# Editing a nanobody against a TusA-related sulfurtransferase

The target is a bacterial TusA-related sulfurtransferase: MSEVLEFDEQVDITDKVCPLTFVTAKVAIEELDDGQVLAIRMNDGEPVQNVPRSFKEDGHKILKLNDNEDGTYTLFVRKVEE

The starting nanobody, numbered sequentially rather than by an antibody scheme: QVQLQESGGGLVQPGGSLTLSCAASGYTFDDYNMGWFRQAPGKENEGVAAIHLLGILTTYADSVKGRFTISRDNAKDTVYLRMNSLKPEDTAIYYCASGKFSLSLRGEWDYWGQGTQVTVSS

Here is the predicted structure of the unmutated complex.
């Protein structure tokens, strides 16, 4: 496995519940420049389904979703400006 | 009315291959994770493979890793299970399932198909 999937910022939302999960991640990506990558660590369940879909619907690019093998997942999203 | 219809099952020799298909209708397929489960005679239902609604992550039971591949085609509302290197212990009824909230093979899944028989025997 390559170390190559780099990110510019990261956020951990495992201590949040809906709707704060997506809101926290959205605030984080809004602070990035176009083309930068956010890494988002989240719990299994609703966040793993809803957060990637919400970012895709907002027009950002989903790069990868990793299973951390501890009940959490990390999503990598590239910010895309209009 | 939600409908999941499996196909592609049959009799195959050990070491052989099969590909199962599951056609979905009656709901927004793109909004659901999909999974394959199996139940052998006298045994409990076992999760086999799951795939994220966006196709960006797949999960497999340890017993099938490296042999089975799950995939989905959202344009056709269809999920597939390609099974290679089949063994007698893979003999079971295979069920397609849709789930809204979890990718877990042990999680709760919302809709279920009728099943298709796979028999691995010489």
């Amino acid at each position: 496995m390559s170390e190559v999937l780099e990110f510019d910022e990261q956020v951990d939302i495992t201590d949040k519940v809906c709707p704060l999960t997506f809101v926290t991640a959205k605030v984080a990506i809004e602070e990035l420049d176009d083309g930068q990558v956010l890494a988002i660590r989240m719990n299994d369940g609703e966040p793993v389904q809803n957060v990637p879909r919400s970012f895709k619907e907002d027009g950002h690019k989903i790069l990868k979703l990793n299973d951390n093998e501890d009940g959490t997942y990390t999503l990598f999203v590239r910010k895309v400006e209009e | 009315q939600v409908q999941l219809q499996e196909s592609g099952g049959g009799l195959v020799q050990p070491g052989g291959s099969l590909t199962l298909s599951c056609a979905a209708s009656g709901y927004t397929f793109d909004d659901y994770n999909m999974g394959w489960f199996r139940q052998a005679p006298g045994k409990e239902n076992e999760g086999v493979a799951a795939i994220h609604l966006l196709g960006i992550l797949t999960t497999y039971a340890d017993s099938v890793k490296g042999r089975f591949t799950i995939s989905r085609d959202n344009a056709k509302d269809t999920v597939y299970l390609r099974m290679n290197s089949l063994k007698p212990e893979d003999t079971a009824i295979y069920y397609c399932a849709s789930g809204k909230f979890s990718l877990s093979l042990r999680g709760e899944w919302d809709y279920w198909g009728q099943g298709t028989q796979v028999t691995v025997s010489s």

Every structure and binding outcome here is a computed prediction, with no measurement behind it.

## Step 1: aspartate 31 to leucine, isoleucine 56 to threonine

Both edits replace contacting residues. The binder's Asp31 forms a salt bridge with target Arg53 and hydrogen-bonds through its backbone to Gln49. Binder Ile56 rests against target Pro52, Ile62 and Leu65.

The result is a predicted loss, with no reliable pose. Removing a charge pair and making a nonpolar contact more polar could each contribute.

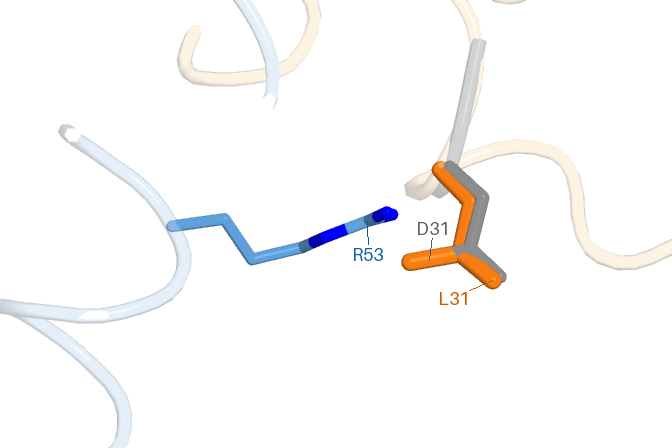
Aspartate 31 to leucine near target Arg53, overlaid on the earlier pose, with the old side chain gray, the new orange and the target blue. In every panel, a dashed line is a polar contact in that particular model; some don't hold up in repeat predictions, and the text doesn't count them.

## Step 2: isoleucine 56 to valine, lysine 100 to arginine

Valine shortens the side chain facing target Pro52, Ile62 and Leu65, while arginine replaces a lysine that only grazes Gln49.

The variant comes out behind the starting design in the prediction, and its placement is uncertain. The nonpolar patch may need isoleucine's full length, though arginine could also be responsible.

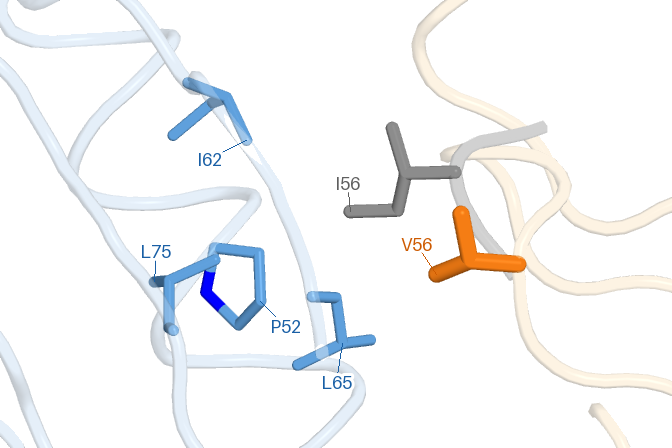
Isoleucine 56 to valine, with target Pro52, Ile62, Leu65 and Leu75.

## Step 3: leucine 54 to phenylalanine

An aromatic ring replaces binder Leu54, which lies against target Pro52 and Lys56.

This is a poorer predicted binder, without a convincing pose. Both side chains are hydrophobic, so the likely difficulty is fitting a larger, rigid ring against the target helix.

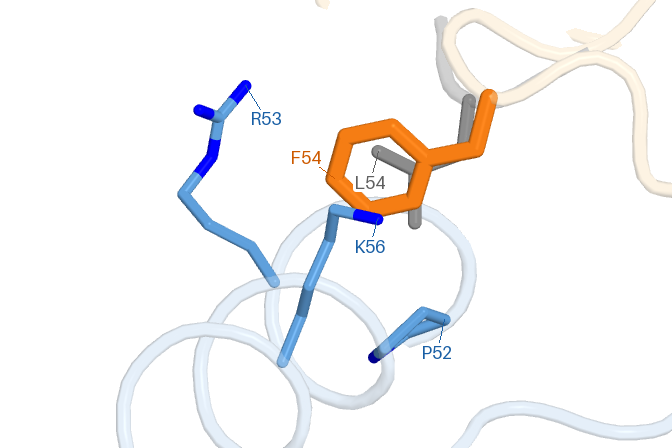
Leucine 54 to phenylalanine, with target Pro52, Arg53 and Lys56.

## Step 4: leucine 57 to lysine, lysine 100 to leucine

Two binder positions exchange side chains. Leu57 contacts target Leu65 and Tyr73, and Lys100 brushes target Gln49.

The exchange brings a predicted loss and leaves the pose unresolved. A charge against the target's leucine and aromatic ring is a plausible cause, but neither edit is tested alone.

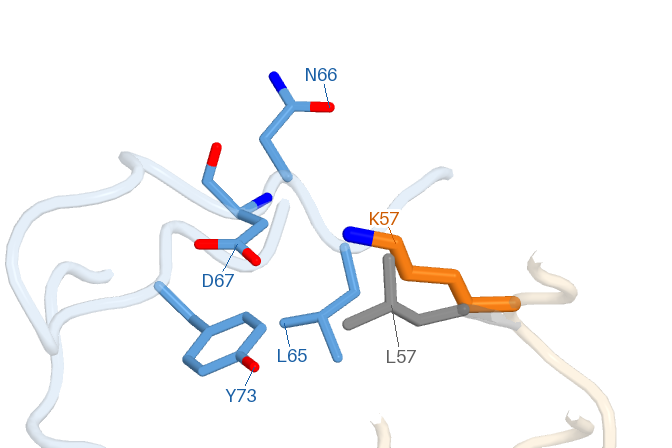
Leucine 57 to lysine, with target Leu65, Asp67 and Tyr73.

## Step 5: leucine 53 to methionine

A longer, flexible side chain replaces binder Leu53, which sits against target Gln49.

Predicted binding is essentially unchanged, and leucine stays. Methionine also reaches target Arg53, and binder Leu103 meets target Tyr73. These additions may be offset as binder Asp31 loses its backbone hydrogen bond and His52 its contact with target Pro52.

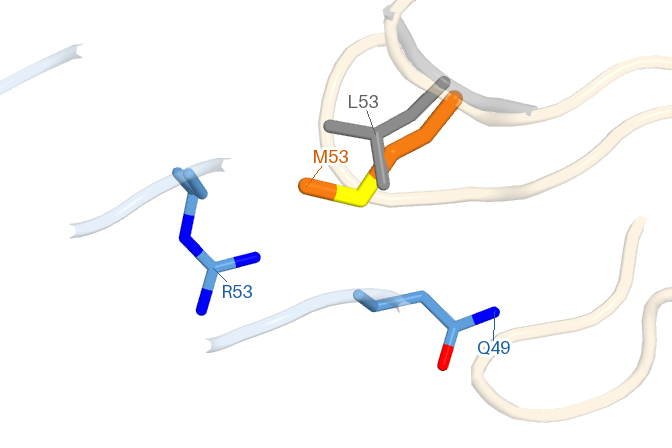
Leucine 53 to methionine, with target Gln49 and Arg53.

## Step 6: phenylalanine 101 to threonine

Binder Phe101, whose side chain lies on target Glu46, gives way to a small polar residue.

The prediction is about level, so the edit is not kept. Threonine only skims target Gly45, Glu46 and Gln49, and the same binder Asp31 and His52 contacts disappear as in step 5. Phenylalanine apparently contributes little here.

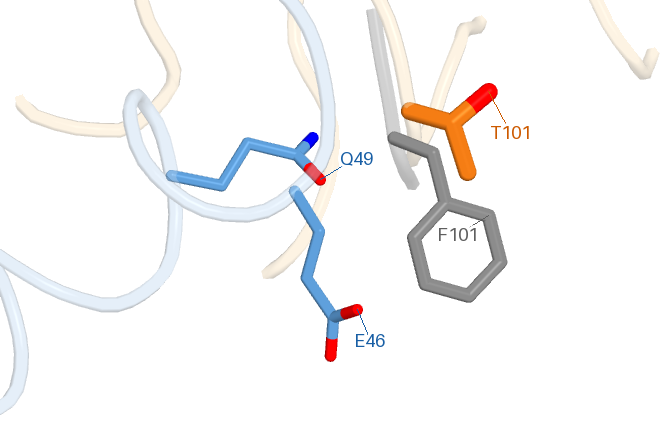
Phenylalanine 101 to threonine, with target Glu46 and Gln49.

## Step 7: leucine 103 to tyrosine

This edit enlarges binder Leu103, which has only a glancing contact with target Val48.

The design falls behind in the prediction and has no dependable pose. A light contact need not mean spare room, and tyrosine may be too bulky.

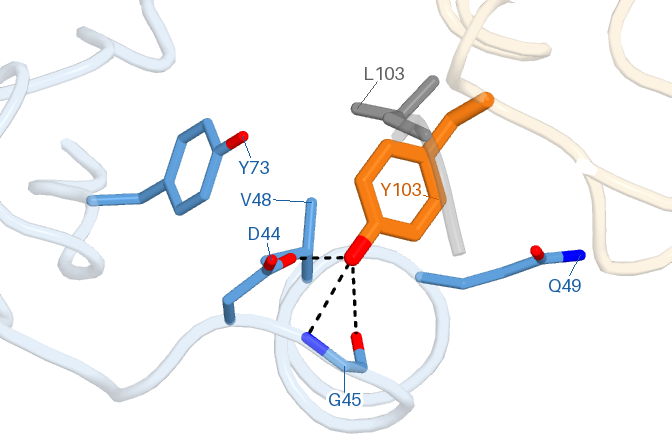
Leucine 103 to tyrosine, with target Asp44, Val48 and Tyr73.

## Step 8: leucine 57 to phenylalanine

Phenylalanine replaces the binder leucine resting on target Leu65 and Tyr73.

There is no clear predicted gain or loss, and the starting design remains the best design so far. The ring keeps both contacts and adds target Asp67, while binder Leu103 reaches Tyr73. These target strands seem to accommodate a ring more readily than the helix in step 3.

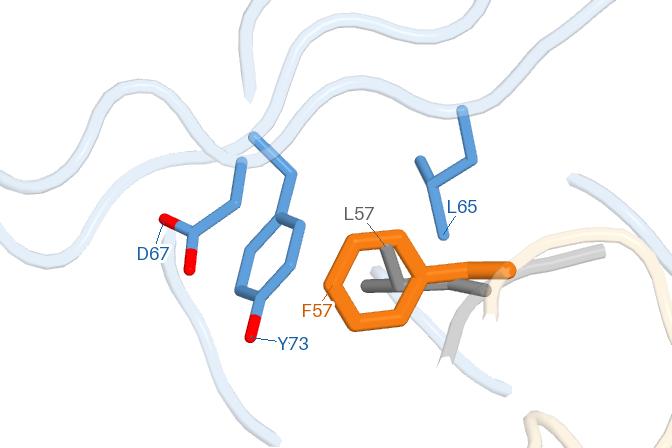
Leucine 57 to phenylalanine, with target Leu65, Asp67 and Tyr73.

## Step 9: asparagine 33 to histidine, phenylalanine 101 to tyrosine

Histidine replaces binder Asn33, which has no consistent target contact, and Phe101, against target Glu46, acquires a hydroxyl.

The predicted gain is large, and both edits carry forward. His33 lightly touches target Val48 and Gln49, while Tyr101 covers target Gly45 and Glu46. Binder Ser102 and the Leu103 backbone now hydrogen-bond to target Asp44, and Leu103 meets target Tyr73. The pair may seat the binder's CDR3 loop better, although their contributions cannot be separated.

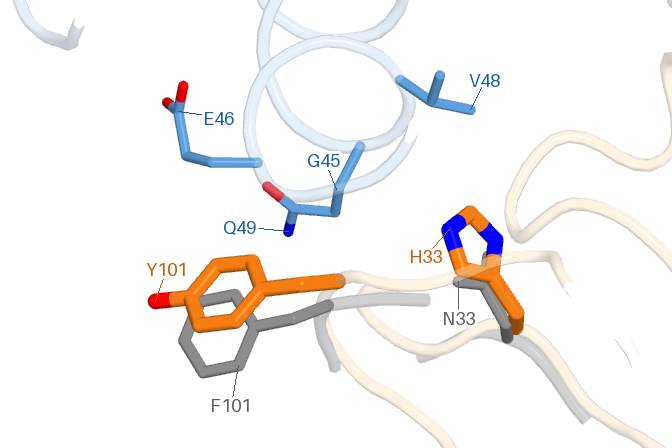
Phenylalanine 101 to tyrosine and asparagine 33 to histidine, with target Gly45, Glu46, Val48 and Gln49.

## Step 10: histidine 52 to tyrosine

Tyrosine replaces binder His52, which hydrogen-bonds to the backbone of target Val48 and nestles against Pro52 and Leu65.

The variant is a far poorer predicted binder than the step 9 design, with no reliable placement. The longer side chain probably cannot reproduce histidine's hydrogen-bond geometry in the same space.

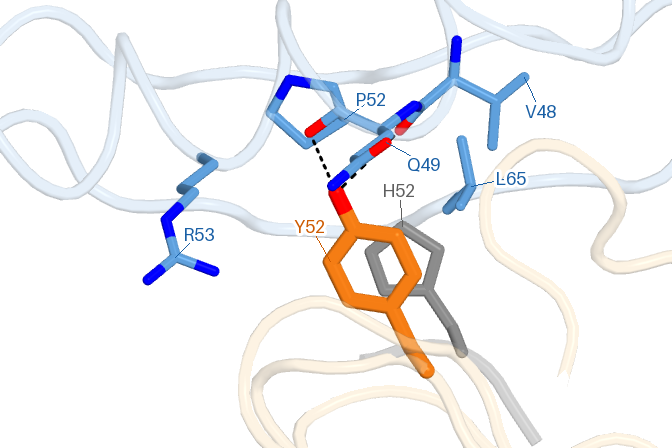
Histidine 52 to tyrosine, with target Val48, Pro52 and Leu65.

## Step 11: tyrosine 101 to histidine, serine 104 to threonine

The binder ring over target Gly45 and Glu46 shrinks, while Ser104, which grazes target Asp44 and Tyr73, acquires a methyl group.

A predicted loss follows. His101 forms a backbone-to-backbone hydrogen bond with target Gly45 but lacks tyrosine's packing. Thr104 remains peripheral, and binder Lys100 settles against target Gln49. The lost ring contacts may outweigh these additions.

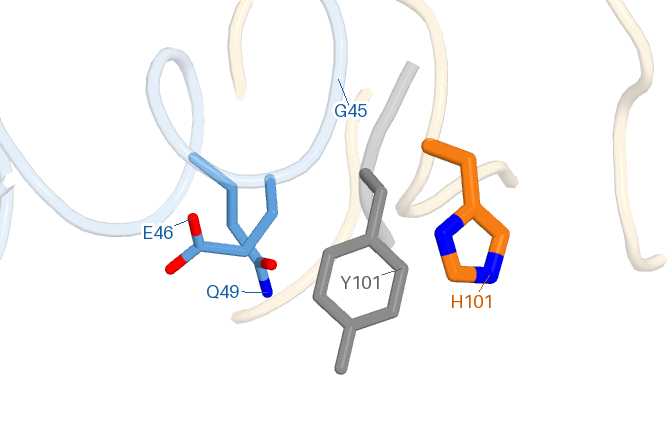
Tyrosine 101 to histidine, with target Gly45, Glu46 and Gln49.

## Step 12: threonine 58 to glutamate

A negative side chain replaces binder Thr58, which makes no persistent contact with the target.

The variant comes out ahead in the prediction and becomes the best design so far. Glu58 makes no steady contact either, but neighboring Leu57 now reaches target Asp67. An indirect effect on the loop is possible, though the contacts do not establish a cause.

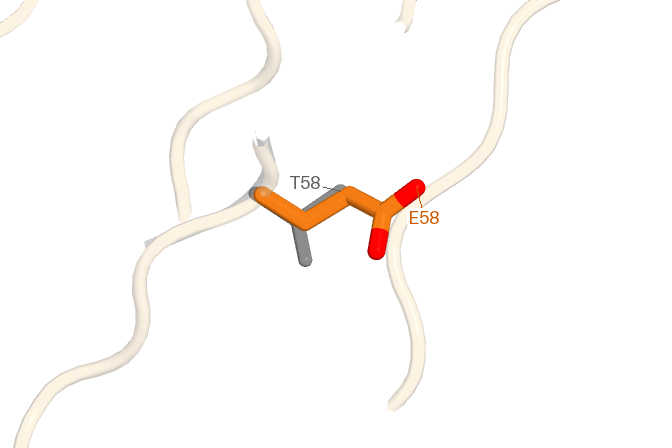
Threonine 58 to glutamate, with no target residue near enough to draw.

## Step 13: leucine 54 to serine, leucine 103 to serine

Two binder leucines become small and polar. Leu54 contacts target Pro52 and Lys56. Leu103 by now lies against target Val48 and Tyr73, its backbone hydrogen-bonded to Asp44.

The predicted loss is large, and no trustworthy pose emerges. Stripping nonpolar surface from two loops probably removes too much packing.

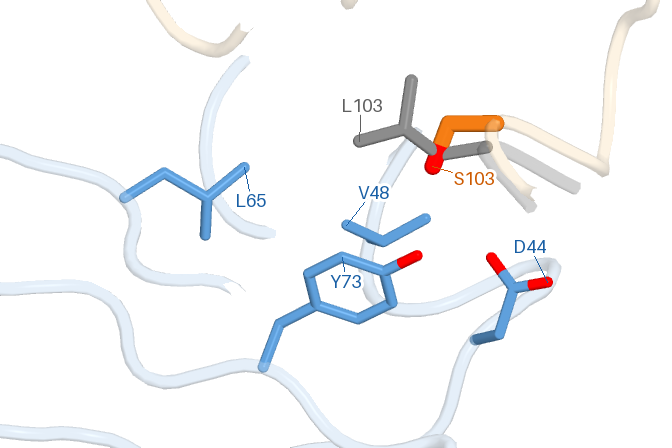
Leucine 103 to serine, overlaid on the earlier pose, with target Asp44, Val48, Leu65 and Tyr73.

## Step 14: aspartate 31 to asparagine, leucine 103 to lysine

Asparagine removes the binder charge paired with target Arg53, and lysine replaces the leucine against target Val48 and Tyr73.

This design comes out far behind in the prediction, its pose uncertain. The missing salt bridge, a charge in nonpolar surroundings, or both could account for it.

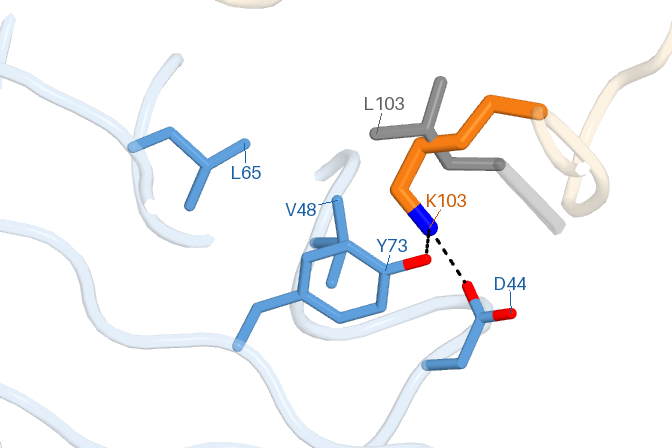
Leucine 103 to lysine, with target Asp44, Val48, Leu65 and Tyr73.

## Step 15: leucine 53 to proline, tyrosine 101 to phenylalanine

Proline replaces the binder leucine on target Gln49, and the ring over Gly45 and Glu46 sheds its hydroxyl.

Together they give a large predicted loss. Pro53 scarcely reaches Gln49, while Phe101 keeps the packing and adds a backbone hydrogen bond with Gly45. Binder Leu57 loses target Asp67, and binder Leu103 loses Asp44 and Val48. Proline may distort its loop, or the hydroxyl may help position CDR3.

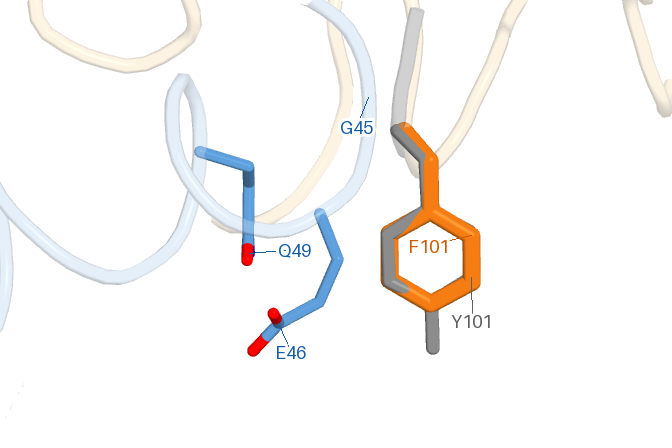
Tyrosine 101 to phenylalanine, with target Gly45, Glu46 and Gln49.

## Step 16: glycine 99 to alanine, serine 102 to threonine

Each edit adds a methyl group to the binder. Gly99 has no regular target contact, and Ser102 hydrogen-bonds to target Asp44.

This is a better predicted binder, and both edits are kept. Ala99 still lacks a steady contact, and Thr102 preserves the hydrogen bond. The contacts leave the gain unexplained, though either residue might stiffen the loop in a useful shape.

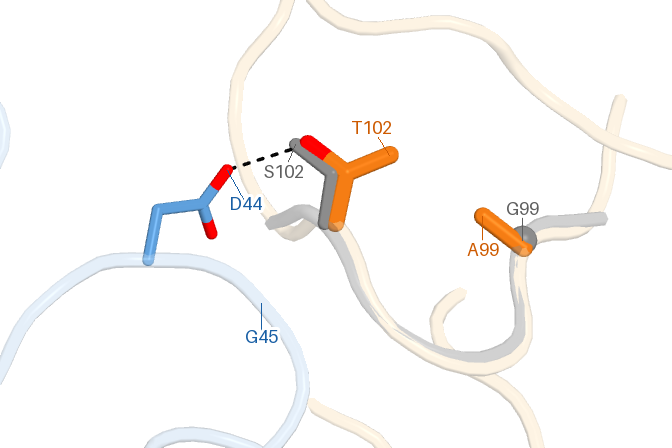
Serine 102 to threonine and glycine 99 to alanine, with target Asp44 and Gly45.

## Step 17: isoleucine 56 to methionine, threonine 59 to serine

Two branched binder residues become unbranched: Ile56, on target Pro52, Ile62 and Leu65, and Thr59, now against target Asp67.

The prediction puts this variant far behind the step 16 design. Methionine retains isoleucine's partners, whereas serine hardly reaches Asp67. The diminished contact may matter, as may methionine's different shape and greater flexibility.

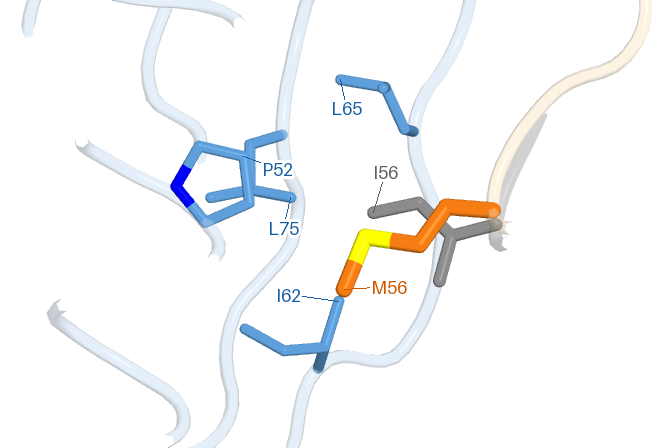
Isoleucine 56 to methionine, with target Pro52, Ile62, Leu65 and Leu75.

## Step 18: threonine 102 to asparagine, serine 104 to alanine

Both binder residues give up a hydroxyl. Thr102 hydrogen-bonds to target Asp44, while Ser104 only brushes Asp44 and Tyr73.

The outcome is a large predicted loss. Asn102 lacks the hydrogen bond, Ala104 stays marginal, and binder Thr59 loses its packing against target Asp67. The broken bond is the likeliest cause, although alanine cannot be excluded.

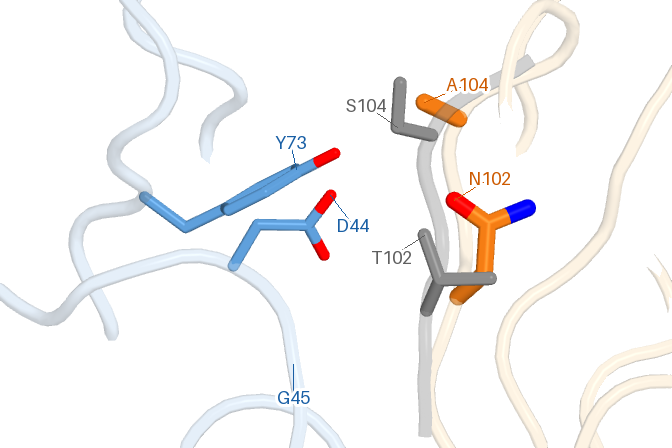
Serine 104 to alanine and threonine 102 to asparagine, with target Asp44, Gly45 and Tyr73.

## Step 19: threonine 59 to serine, threonine 102 to asparagine

These edits replace the binder threonines that rest on target Asp67 and hydrogen-bond to Asp44, respectively.

The combination is a much poorer predicted binder. Both interactions disappear, along with those of binder Leu57 with Asp67 and binder Leu103 with Asp44 and Val48. Taken with steps 17 and 18, this suggests that the threonines support neighboring contacts, though neither edit is isolated.

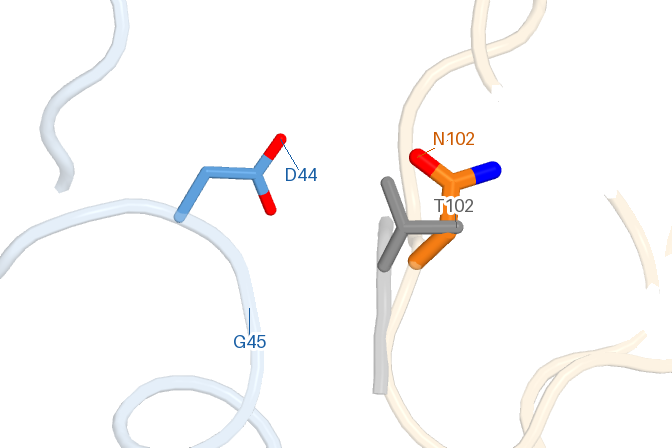
Threonine 102 to asparagine, with target Asp44 and Gly45.

## The final design

The best design overall comes from step 16 and stands far ahead of the start in the prediction. It carries His33, Glu58, Ala99, Tyr101 and Thr102.

Its sequence is: QVQLQESGGGLVQPGGSLTLSCAASGYTFDDYHMGWFRQAPGKENEGVAAIHLLGILETYADSVKGRFTISRDNAKDTVYLRMNSLKPEDTAIYYCASAKYTLSLRGEWDYWGQGTQVTVSS

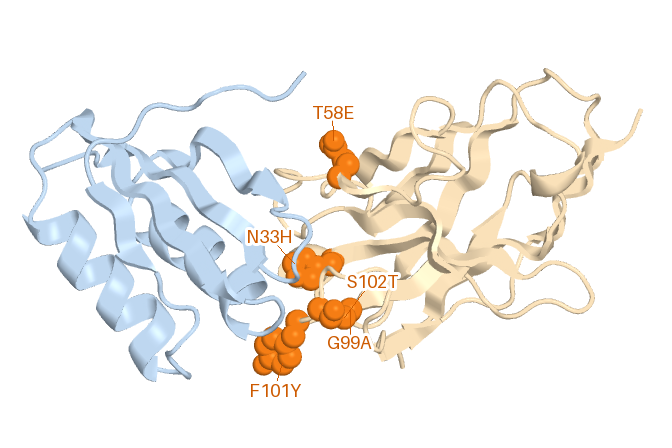
The final complex, with the target pale blue, the binder pale orange and side chains that differ from the start as orange spheres.

## What this target wants from a binder

The predictions favor closely fitted nonpolar side chains in the binder's CDR2 loop: Leu54 on target Pro52 and Lys56, Ile56 on target Pro52, Ile62 and Leu65, and Leu57 on target Leu65, Asp67 and Tyr73. Phenylalanine is tolerated at 57 and methionine at 53. Around this core, the favored design keeps His52 bonded to the target's Val48 backbone, Asp31 paired with target Arg53, and Thr59 against target Asp67.

In CDR3, they favor Tyr101 over target Gly45, Glu46 and Gln49, accompanied by His33 from CDR1. Target Asp44 is best met by a small hydroxyl residue at binder position 102 and the backbone of Leu103, whose side chain covers target Val48 and Tyr73. Positions without direct contacts also deserve attention, since Glu58 alone, and Ala99 together with Thr102, bring predicted gains.

The predictions disfavor larger aromatic side chains at binder positions 52, 54 and 103. Paired edits also caution, less conclusively, against making the nonpolar contacts polar or charged, reshaping Ile56, neutralizing Asp31, or placing proline at 53, serine at 59 or asparagine at 102.